Designing a nanobody against an archaeal PemK/MazF family toxin

The target is a PemK/MazF family toxin from an archaeal type II toxin-antitoxin system.

Target sequence: MADEPAFERGHVIWHDGLFKTTARPWFVLSDDGHPFHGEEYLVAGVTTTQRPDAIELSETGWVVGGLPEPSYVSPWFVTTLKHADIDQGIGMVTDDLSATVCETVRTYLS

Starting nanobody, numbered sequentially along the chain rather than by an antibody scheme: QVQLVETGGGLVQPGGSLRLSCTASGFKIKFFALTWYRQAPGKQRELVAVISTNGSYTNYTDSVRGRFTISRDNTKNMVYLQMNSLKPEDTAVYYCNVGIGSSWGQGTQVTVSS

The predicted pose of the binder on its target:
């Protein structure tokens, strides 16, 4: 039986839905504490548009991988993606950057 | 410690073959698309080959298409580049990475000369 790996907090993935006209990367916020981990993920959108309070995915913030243009996590743009809809893993960031992203998302919820 | 270490380069005659290996440590490659790049003296680093996360899609720069083959072994945490029909213009330092990469290892030198 083939095992599909579950993405982890701090992974950046590419989602390209056939219906959507805007393909973009997403930042994985959730971890194995998610009740449907491996099947669904809580994610934040990543964009090339620098907006106030967006979190830069700086060159030093990548452990492996990266994006072709300067990119920013939008911590107000949170959704759920299904594992089946994720196209590629394209990198992962440092624990410090992951903590910053997750903390910023939390500030919008309280 | 996160590392990608390239091996398998060397001196080879035109028309020869080499197989490059890339060993990843500190993370699992199974989550990611993997790439090979090369940089010839005085030139910019260029993409050579890419393989998708599950291996179902591969692509190559035009100058190596049909001669080079990228592959992956997720259980060994390795990615490979089989280079056949080598030409002098293939002389470069070769690097592997995740996607477009964020940091680069030492690479492995491939020299094709008669």
């Amino acid at each position: 039986m083939a095992d599909e790996p579950a993405f982890e907090r701090g992974h950046v993935i590419w989602h390209d839905g056939l219906f959507k006209t805007t393909a973009r990367p997403w930042f994985v916020l959730s971890d194995d504490g998610h009740p449907f981990h491996g099947e669904e993920y809580l994610v934040a959108g990543v964009t090339t548009t620098q907006r106030p309070d967006a979190i830069e995915l700086s060159e030093t913030g990548w452990v492996v991988g990266g994006l072709p243009e300067p990119s920013y996590v939008s911590p107000w743009f949170v959704t759920t993606l299904k594992h089946a809809d994720i196209d590629q893993g394209i990198g992962m960031v440092t624990d410090d950057l992951s903590a910053t992203v997750c903390e910023t998302v939390r500030t919008y919820l309280s | 410690q996160v590392q990608l270490v390239e091996t398998g380069g060397g001196l080879v005659q035109p028309g020869g073959s080499l197989r490059l290996s890339c060993t990843a440590s500190g993370f699992k490659i199974k989550f990611f698309a993997l790439t090979w790049y090369r940089q010839a003296p005085g030139k910019q680093r260029e993409l050579v080959a890419v393989i998708s996360t599950n291996g179902s899609y591969t692509n190559y720069t035009d100058s190596v298409r049909g001669r080079f083959t990228i592959s992956r072994d997720n259980t060994k945490n390795m990615v490979y580049l089989q280079m056949n029909s080598l030409k002098p213009e293939d002389t470069a330092v070769y690097y592997c990475n995740v996607g477009i990469g964020s940091s680069w290892g030492q690479g492995t030198q491939v020299t094709v000369s008669s």

Every structure and every effect on binding described here comes from computation, and none has been measured.

What does Phe27→Tyr do in the nanobody's CDR1 loop? This candidate is expected to be a weaker binder than the starting design, which remains the current lead. Phe27 rests against the target's Val64 and Met92, while the tyrosine version cannot be placed on the target reliably. The added hydroxyl may be a poor match for those greasy side chains, though there are no new contacts to check that against.

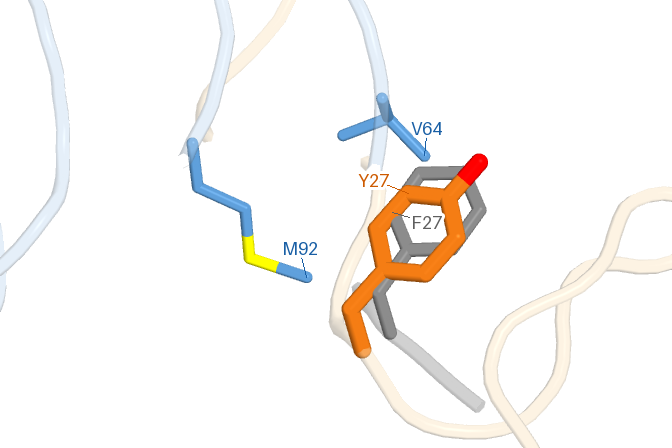
Phe27→Tyr beside the target's Val64 and Met92, with the old side chain in gray, the new one in orange and target residues in blue. Only one of the repeated predictions is pictured each time, with dashes for its possible hydrogen bonds; the text counts only contacts that most of the models share.

How does Phe32→His, further along CDR1, compare? The calculation strongly disfavors it, and it is dropped. Phe32 lies across the target's His11 and the strand from Gly89 to Met92, where glycines leave room for a flat ring. With histidine, no dependable binding arrangement emerges. A smaller, more polar ring probably covers this surface less well.

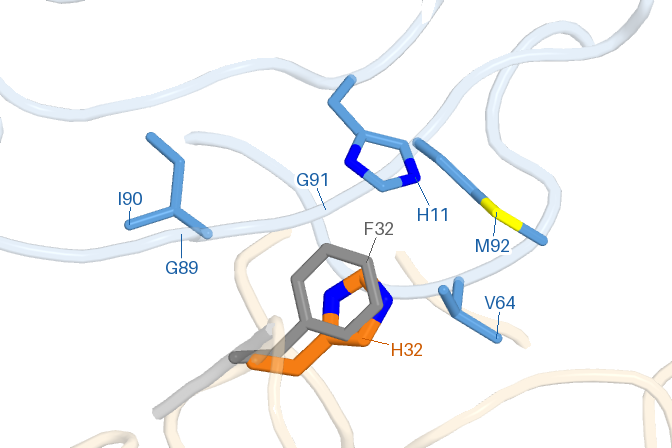
Phe32→His, overlaid on the earlier design's position, with the target's His11, Val64 and Gly89 to Met92.

What about Val98→Phe in CDR3? A much weaker binder is expected, so valine stays. Val98 sits against the target's Val64 and Gly65, and the phenylalanine candidate yields no trustworthy model of the complex. Both residues are hydrophobic, which suggests that the trouble is size or shape.

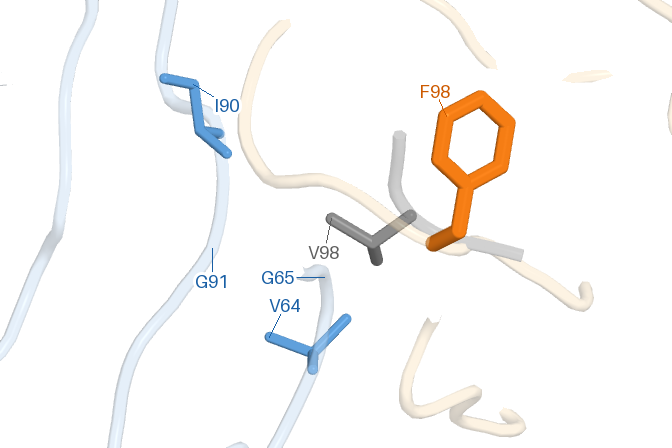
Val98→Phe with the target's Val64, Gly65, Ile90 and Gly91.

What happens with Asn54→Lys in CDR2? This replacement is favored by the calculation and gives a new current lead. Asn54 has no lasting contact with the target, whereas lysine reaches the target's Glu4 and forms a salt bridge. A long, positively charged side chain suits that acidic residue, and the pairing is the likely source of the gain.

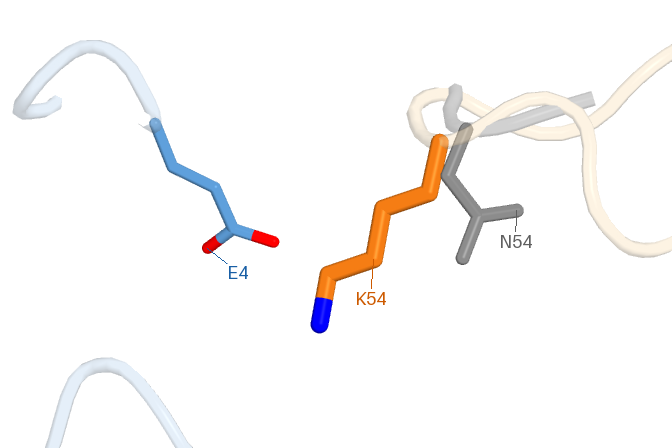
Asn54→Lys with the target's Glu4.

How does the current lead respond to Phe31→Leu + Ser52→Asn? The candidate is expected to be a stronger binder, and both replacements carry forward. In CDR1, Phe31 contacts the target's Pro5 and His11. Leucine trades His11 for Ala6 and Phe7, a nonpolar stretch that suits it, and keeps the backbone hydrogen bond to the target's Gly89. In CDR2, Ser52 grazes the target's Gln88, while asparagine makes no consistent contact.

The whole nanobody also shifts. Its framework residues Val2 and Leu4 gain contact with the target's Val64, and Val2 also reaches Met92. Meanwhile its Phe27 and Phe32 leave Val64, and its Ala33 loses a backbone hydrogen bond to Gly89. With so much moving, neither replacement can be credited alone.

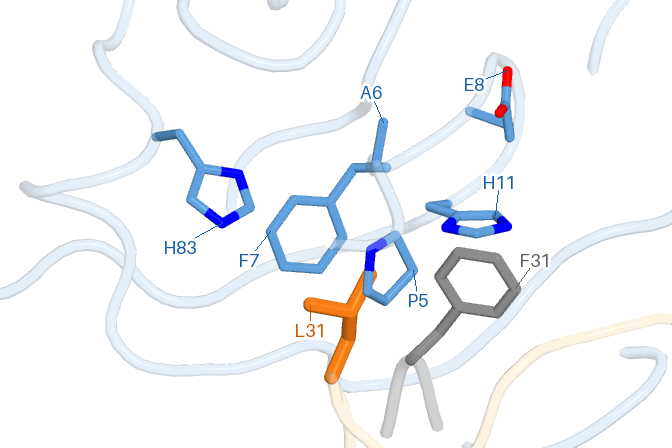
Phe31→Leu with the target's Pro5, Ala6, Phe7, Glu8, His11 and His83.

What comes of Lys28→Arg + Tyr57→Ser? The calculation favors the pair, and this candidate becomes the current lead. In CDR1, arginine leans on the target's Pro5 just as lysine does, and in CDR2 neither tyrosine nor serine engages the target in a sustained way. The contacts do not explain the improvement.

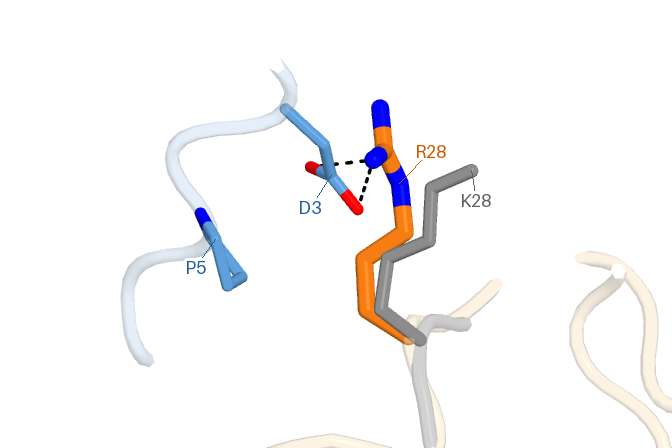
Lys28→Arg with the target's Asp3 and Pro5.

What is the effect of Ile100→Tyr in CDR3? It is expected to give a weaker binder and is set aside. Ile100 touches the target's Pro68 and makes a backbone hydrogen bond to its Gly66. Tyrosine spreads over both Leu67 and Pro68 but loses that bond.

Elsewhere, the nanobody's Ala33 gains contact with the target's Gln88 and Gly89, and its Val98 reaches Ile90. However, its Leu4 leaves Val64, Arg28 leaves Pro5, and Asn97 loses a hydrogen bond to the Gly65 backbone. In this setting, the losses appear to outweigh the ring's wider coverage.

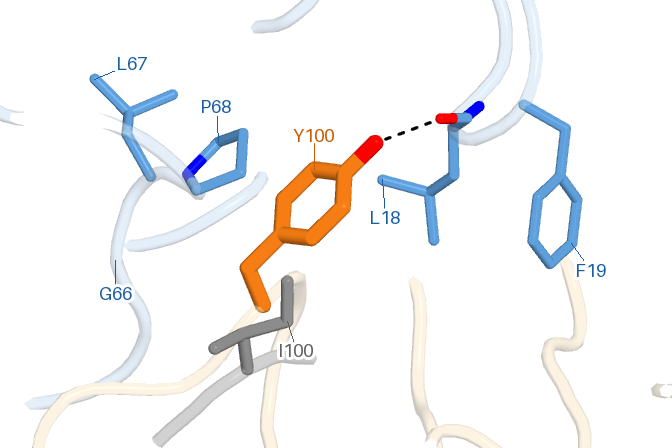
Ile100→Tyr with the target's Leu18, Phe19, Gly66, Leu67 and Pro68.

How does Phe27→Tyr + Phe32→Ile + Asn97→Gly fare? It is heavily disfavored by the calculation, and none of the three is kept. In the current lead, Phe27 meets the target's Met92, Phe32 covers its His11 and Gly89 to Met92, and Asn97 in CDR3 hydrogen-bonds to the backbone of its Gly65. The candidate has no reliable placement. It removes a flat ring and a hydrogen-bonding side chain while repeating a replacement already disfavored alone, so the blame cannot be apportioned.

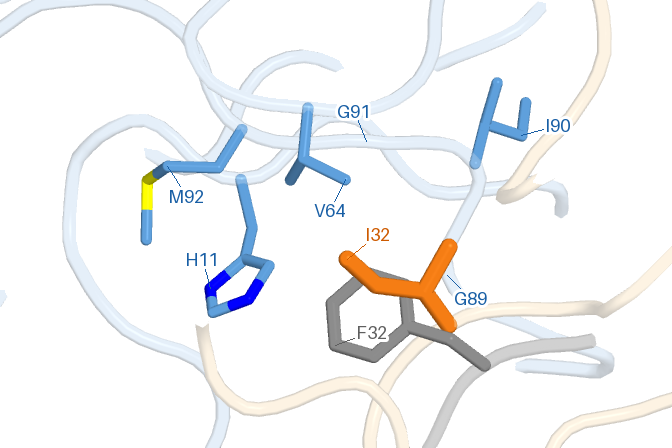
Phe32→Ile with the target's His11, Val64 and Gly89 to Met92.

What does Arg28→Asn + Val98→Ala bring? The expectation is a weaker binder, and the current lead stands. Asparagine keeps arginine's contact with the target's Pro5, but alanine only brushes the Val64 and Gly65 that valine sits firmly against. The nanobody's Phe27 regains the target's Val64, while its Leu31 loses Ala6. An underfilled space at position 98 is a plausible cause, although the alanine is not tested alone.

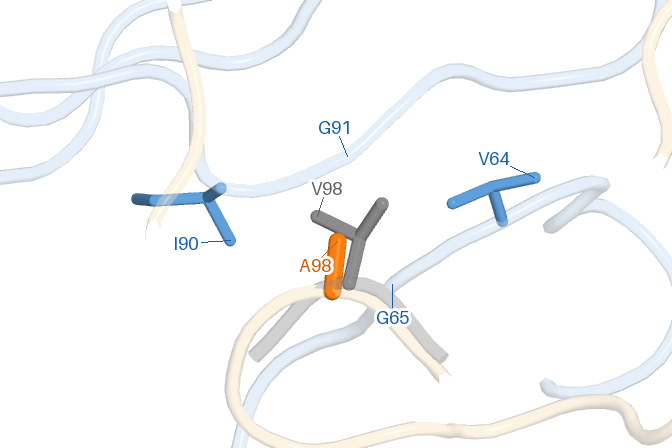
Val98→Ala with the target's Val64, Gly65, Ile90 and Gly91.

And Ile100→Thr? This candidate is disfavored by the calculation, so isoleucine remains for now. Threonine still hydrogen-bonds to the backbone of the target's Gly66, but isoleucine's backbone-to-backbone bond and its contact with Pro68 are both gone. A short, polar side chain seems a poor substitute for nonpolar contact with the proline ring.

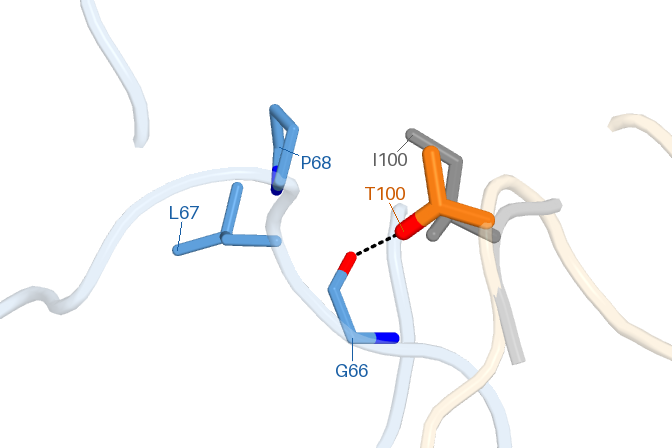
Ile100→Thr with the target's Gly66, Leu67 and Pro68.

What follows from Ala33→Met + Thr53→Ala + Ile100→Tyr? Together they are expected to make a stronger binder, and all three enter the current lead. Ala33 in CDR1 and Thr53 in CDR2 only skim the target near Gln88. Met33 and Ala53 both settle against that glutamine, with Ala53's backbone hydrogen-bonding to it and Met33's backbone bonding to that of the target's Gly89. Tyr100 adds the target's Leu67 to isoleucine's Pro68 contact, this time keeping the backbone bond to Gly66.

The nanobody's Leu31 also gains the target's His83, its Val98 gains Ile90, and its Ser103 hydrogen-bonds to the Val63 backbone. Since Tyr100 was disfavored alone, its value may depend on the other replacements, or they may be compensating for it.

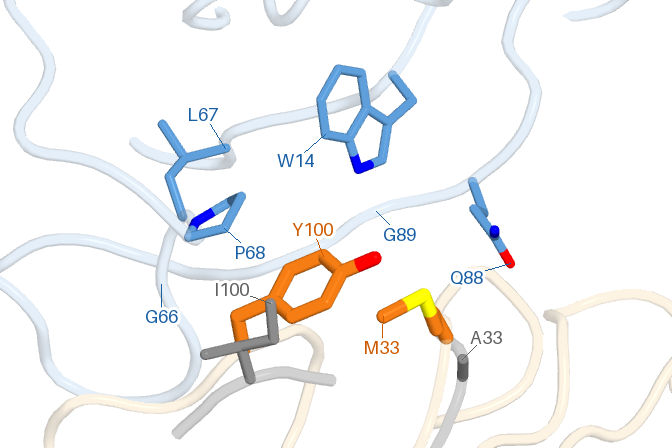
Ile100→Tyr and Ala33→Met with the target's Trp14, Gly66, Leu67, Pro68, Gln88 and Gly89.

Where does Arg28→Ala + Ile29→Val + Ser56→Gly land? It comes out about level in the calculation, and the current lead is retained. Alanine still meets the target's Pro5, and neither position 29 in CDR1 nor position 56 in CDR2 holds a contact before or after. The nanobody's Val2, Leu31 and Asn97 lose their links to the target's Met92, His83 and Gly65, respectively, at no evident net cost.

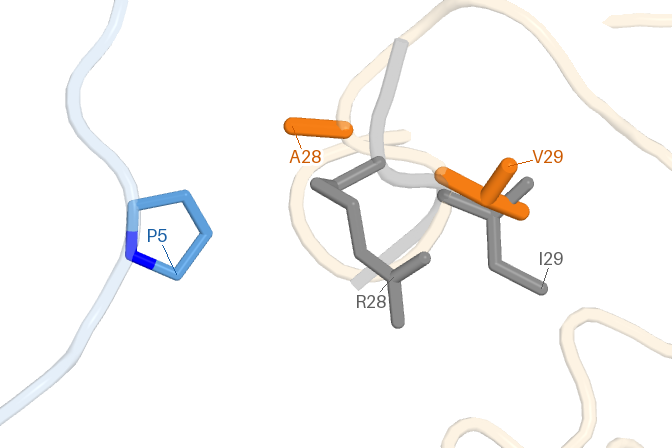
Arg28→Ala and Ile29→Val with the target's Pro5.

What does Ser56→Gly do by itself? Predicted binding is essentially unchanged, and serine stays. Neither residue engages the target. Nearby, the contacts with the target's Gln88 reshuffle: the nanobody's Asn52 and the backbone of its Met33 gain hydrogen bonds to it, while Ala53 no longer presses against it. A new hydrogen bond in a model does not necessarily improve a design.

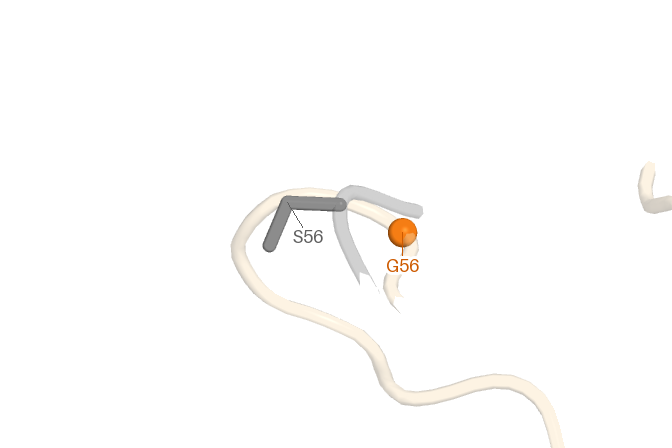
Ser56→Gly, with no target residue near enough to be drawn.

How about Arg28→Tyr + Tyr100→Gly? This candidate is expected to be a far weaker binder and is discarded. Tyr28 preserves the contact with the target's Pro5. Gly100 keeps the backbone bond to the target's Gly66 but has no side chain to cover Leu67 and Pro68. The nanobody's Leu31 also loses His83, and its Ser102 loses a hydrogen bond to Gly65. Uncovering the leucine and proline is the likelier cause, though a cost from Tyr28 cannot be excluded.

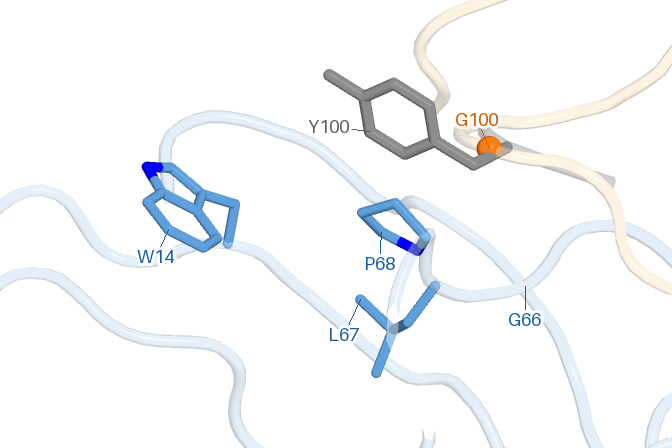
Tyr100→Gly with the target's Trp14, Gly66, Leu67 and Pro68.

What is the result of Arg28→Ala alone? The calculation shows no clear preference, so arginine is kept. Arg28 lies against the target's Pro5, which alanine only just reaches. Neither the long side chain nor its charge appears to matter much in this design.

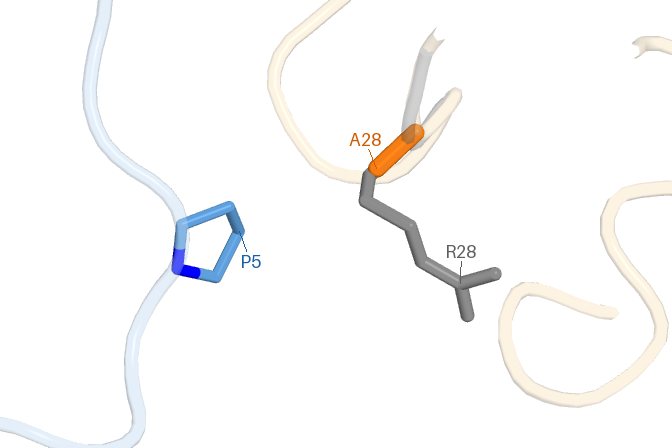
Arg28→Ala with the target's Pro5.

What happens with Met33→Thr + Gly99→Leu + Ser102→Leu? The combination is strongly disfavored by the calculation and goes no further. Thr33 hydrogen-bonds to the target's Gln88 but gives up methionine's close fit against it, along with the backbone bond to Gly89. In CDR3, Leu99, like the glycine it replaces, makes only glancing contact. Leu102 keeps the target's Trp62 and adds Glu59 and Gly66, but of serine's bonds to Gly65, only the backbone-to-backbone one survives.

Other contacts come and go, including the loss of the target's Ala6 and His83 by the nanobody's Leu31. The added bulk seems not to repay the lost backbone interactions, but no single replacement can be blamed.

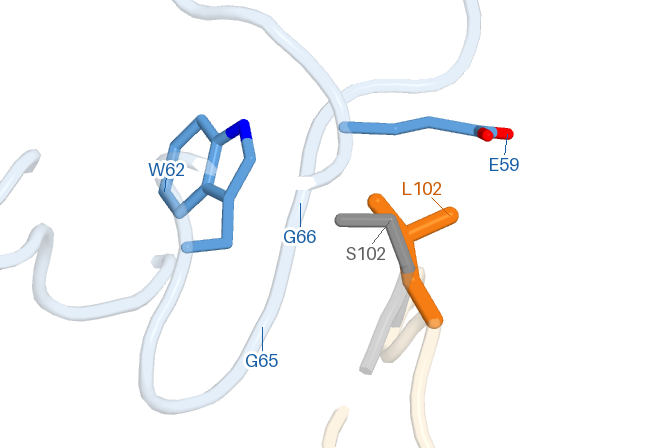
Ser102→Leu with the target's Glu59, Trp62, Gly65 and Gly66.

What does Phe32→Ser do? A much weaker binder is expected, and phenylalanine stays. Its ring spans the target's His11, Gly89, Gly91 and Met92, whereas serine manages only a faint contact with Gly89. The nanobody's Phe27 regains the target's Val64, but its Val2, Leu31 and Asn97 all lose contacts. Taken with the histidine and isoleucine candidates, this suggests that the site needs a broad, nonpolar ring.

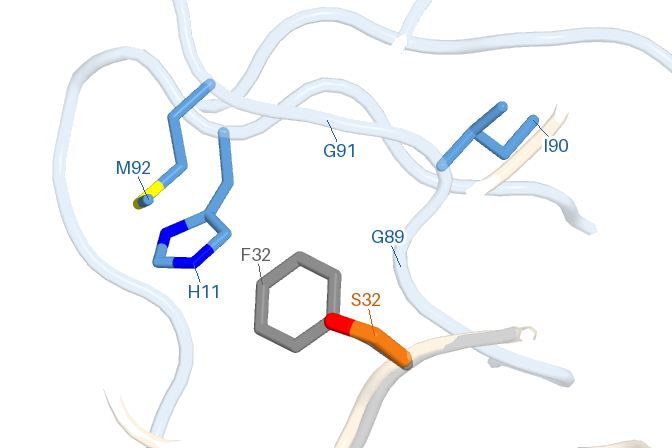
Phe32→Ser with the target's His11 and Gly89 to Met92.

The best design overall is the current lead, carrying Lys28→Arg + Phe31→Leu + Ala33→Met + Ser52→Asn + Thr53→Ala + Asn54→Lys + Tyr57→Ser + Ile100→Tyr. It is expected to be a far stronger binder than the starting nanobody, and its interface is modelled with confidence.

Final sequence: QVQLVETGGGLVQPGGSLRLSCTASGFRIKLFMLTWYRQAPGKQRELVAVINAKGSSTNYTDSVRGRFTISRDNTKNMVYLQMNSLKPEDTAVYYCNVGYGSSWGQGTQVTVSS

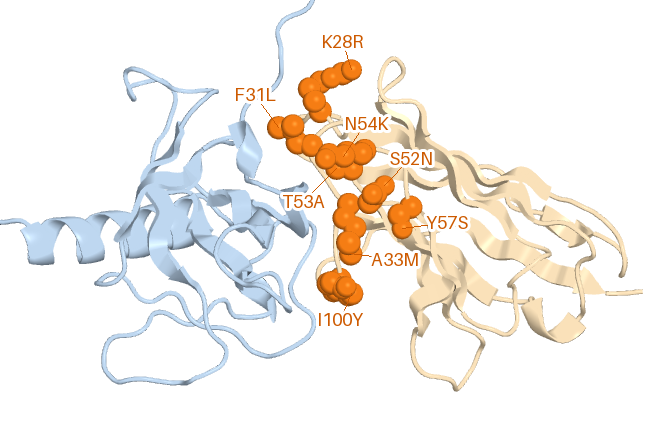
The final complex, with the target in pale blue, the nanobody in pale orange and side chains that differ from the start as orange spheres.

So what does this target want? The predictions favor nonpolar side chains supported by backbone hydrogen bonds. In CDR1, they favor Phe32 over the target's His11 and Gly89 to Met92, and Phe27 against its Met92. Leu31 along the target's Pro5 to Phe7, and Met33 and Ala53 at its Gln88, belong to favored combinations, with positions 31 and 33 both bonding to the Gly89 backbone.

In CDR3, they favor a medium hydrophobic residue such as Val98 beside the target's Val64 and Gly65, and a sizeable side chain at position 100 against its Pro68. Tyrosine is favored there only in company with Met33 and Ala53. The nanobody's Asn97, Tyr100, Ser102 and Ser103 hydrogen-bond to the target's backbone between Val63 and Gly66, while its Val2 and Leu4 add nonpolar contact at Val64.

A positive charge near the target's Glu4 also appears useful, although in the final model the salt bridge comes from the nanobody's Lys30 rather than Lys54. Positions 28 and 56 tolerate smaller residues. The predictions argue against replacing Phe32, adding a hydroxyl to Phe27, enlarging or probably shrinking Val98, and putting a small residue at position 100.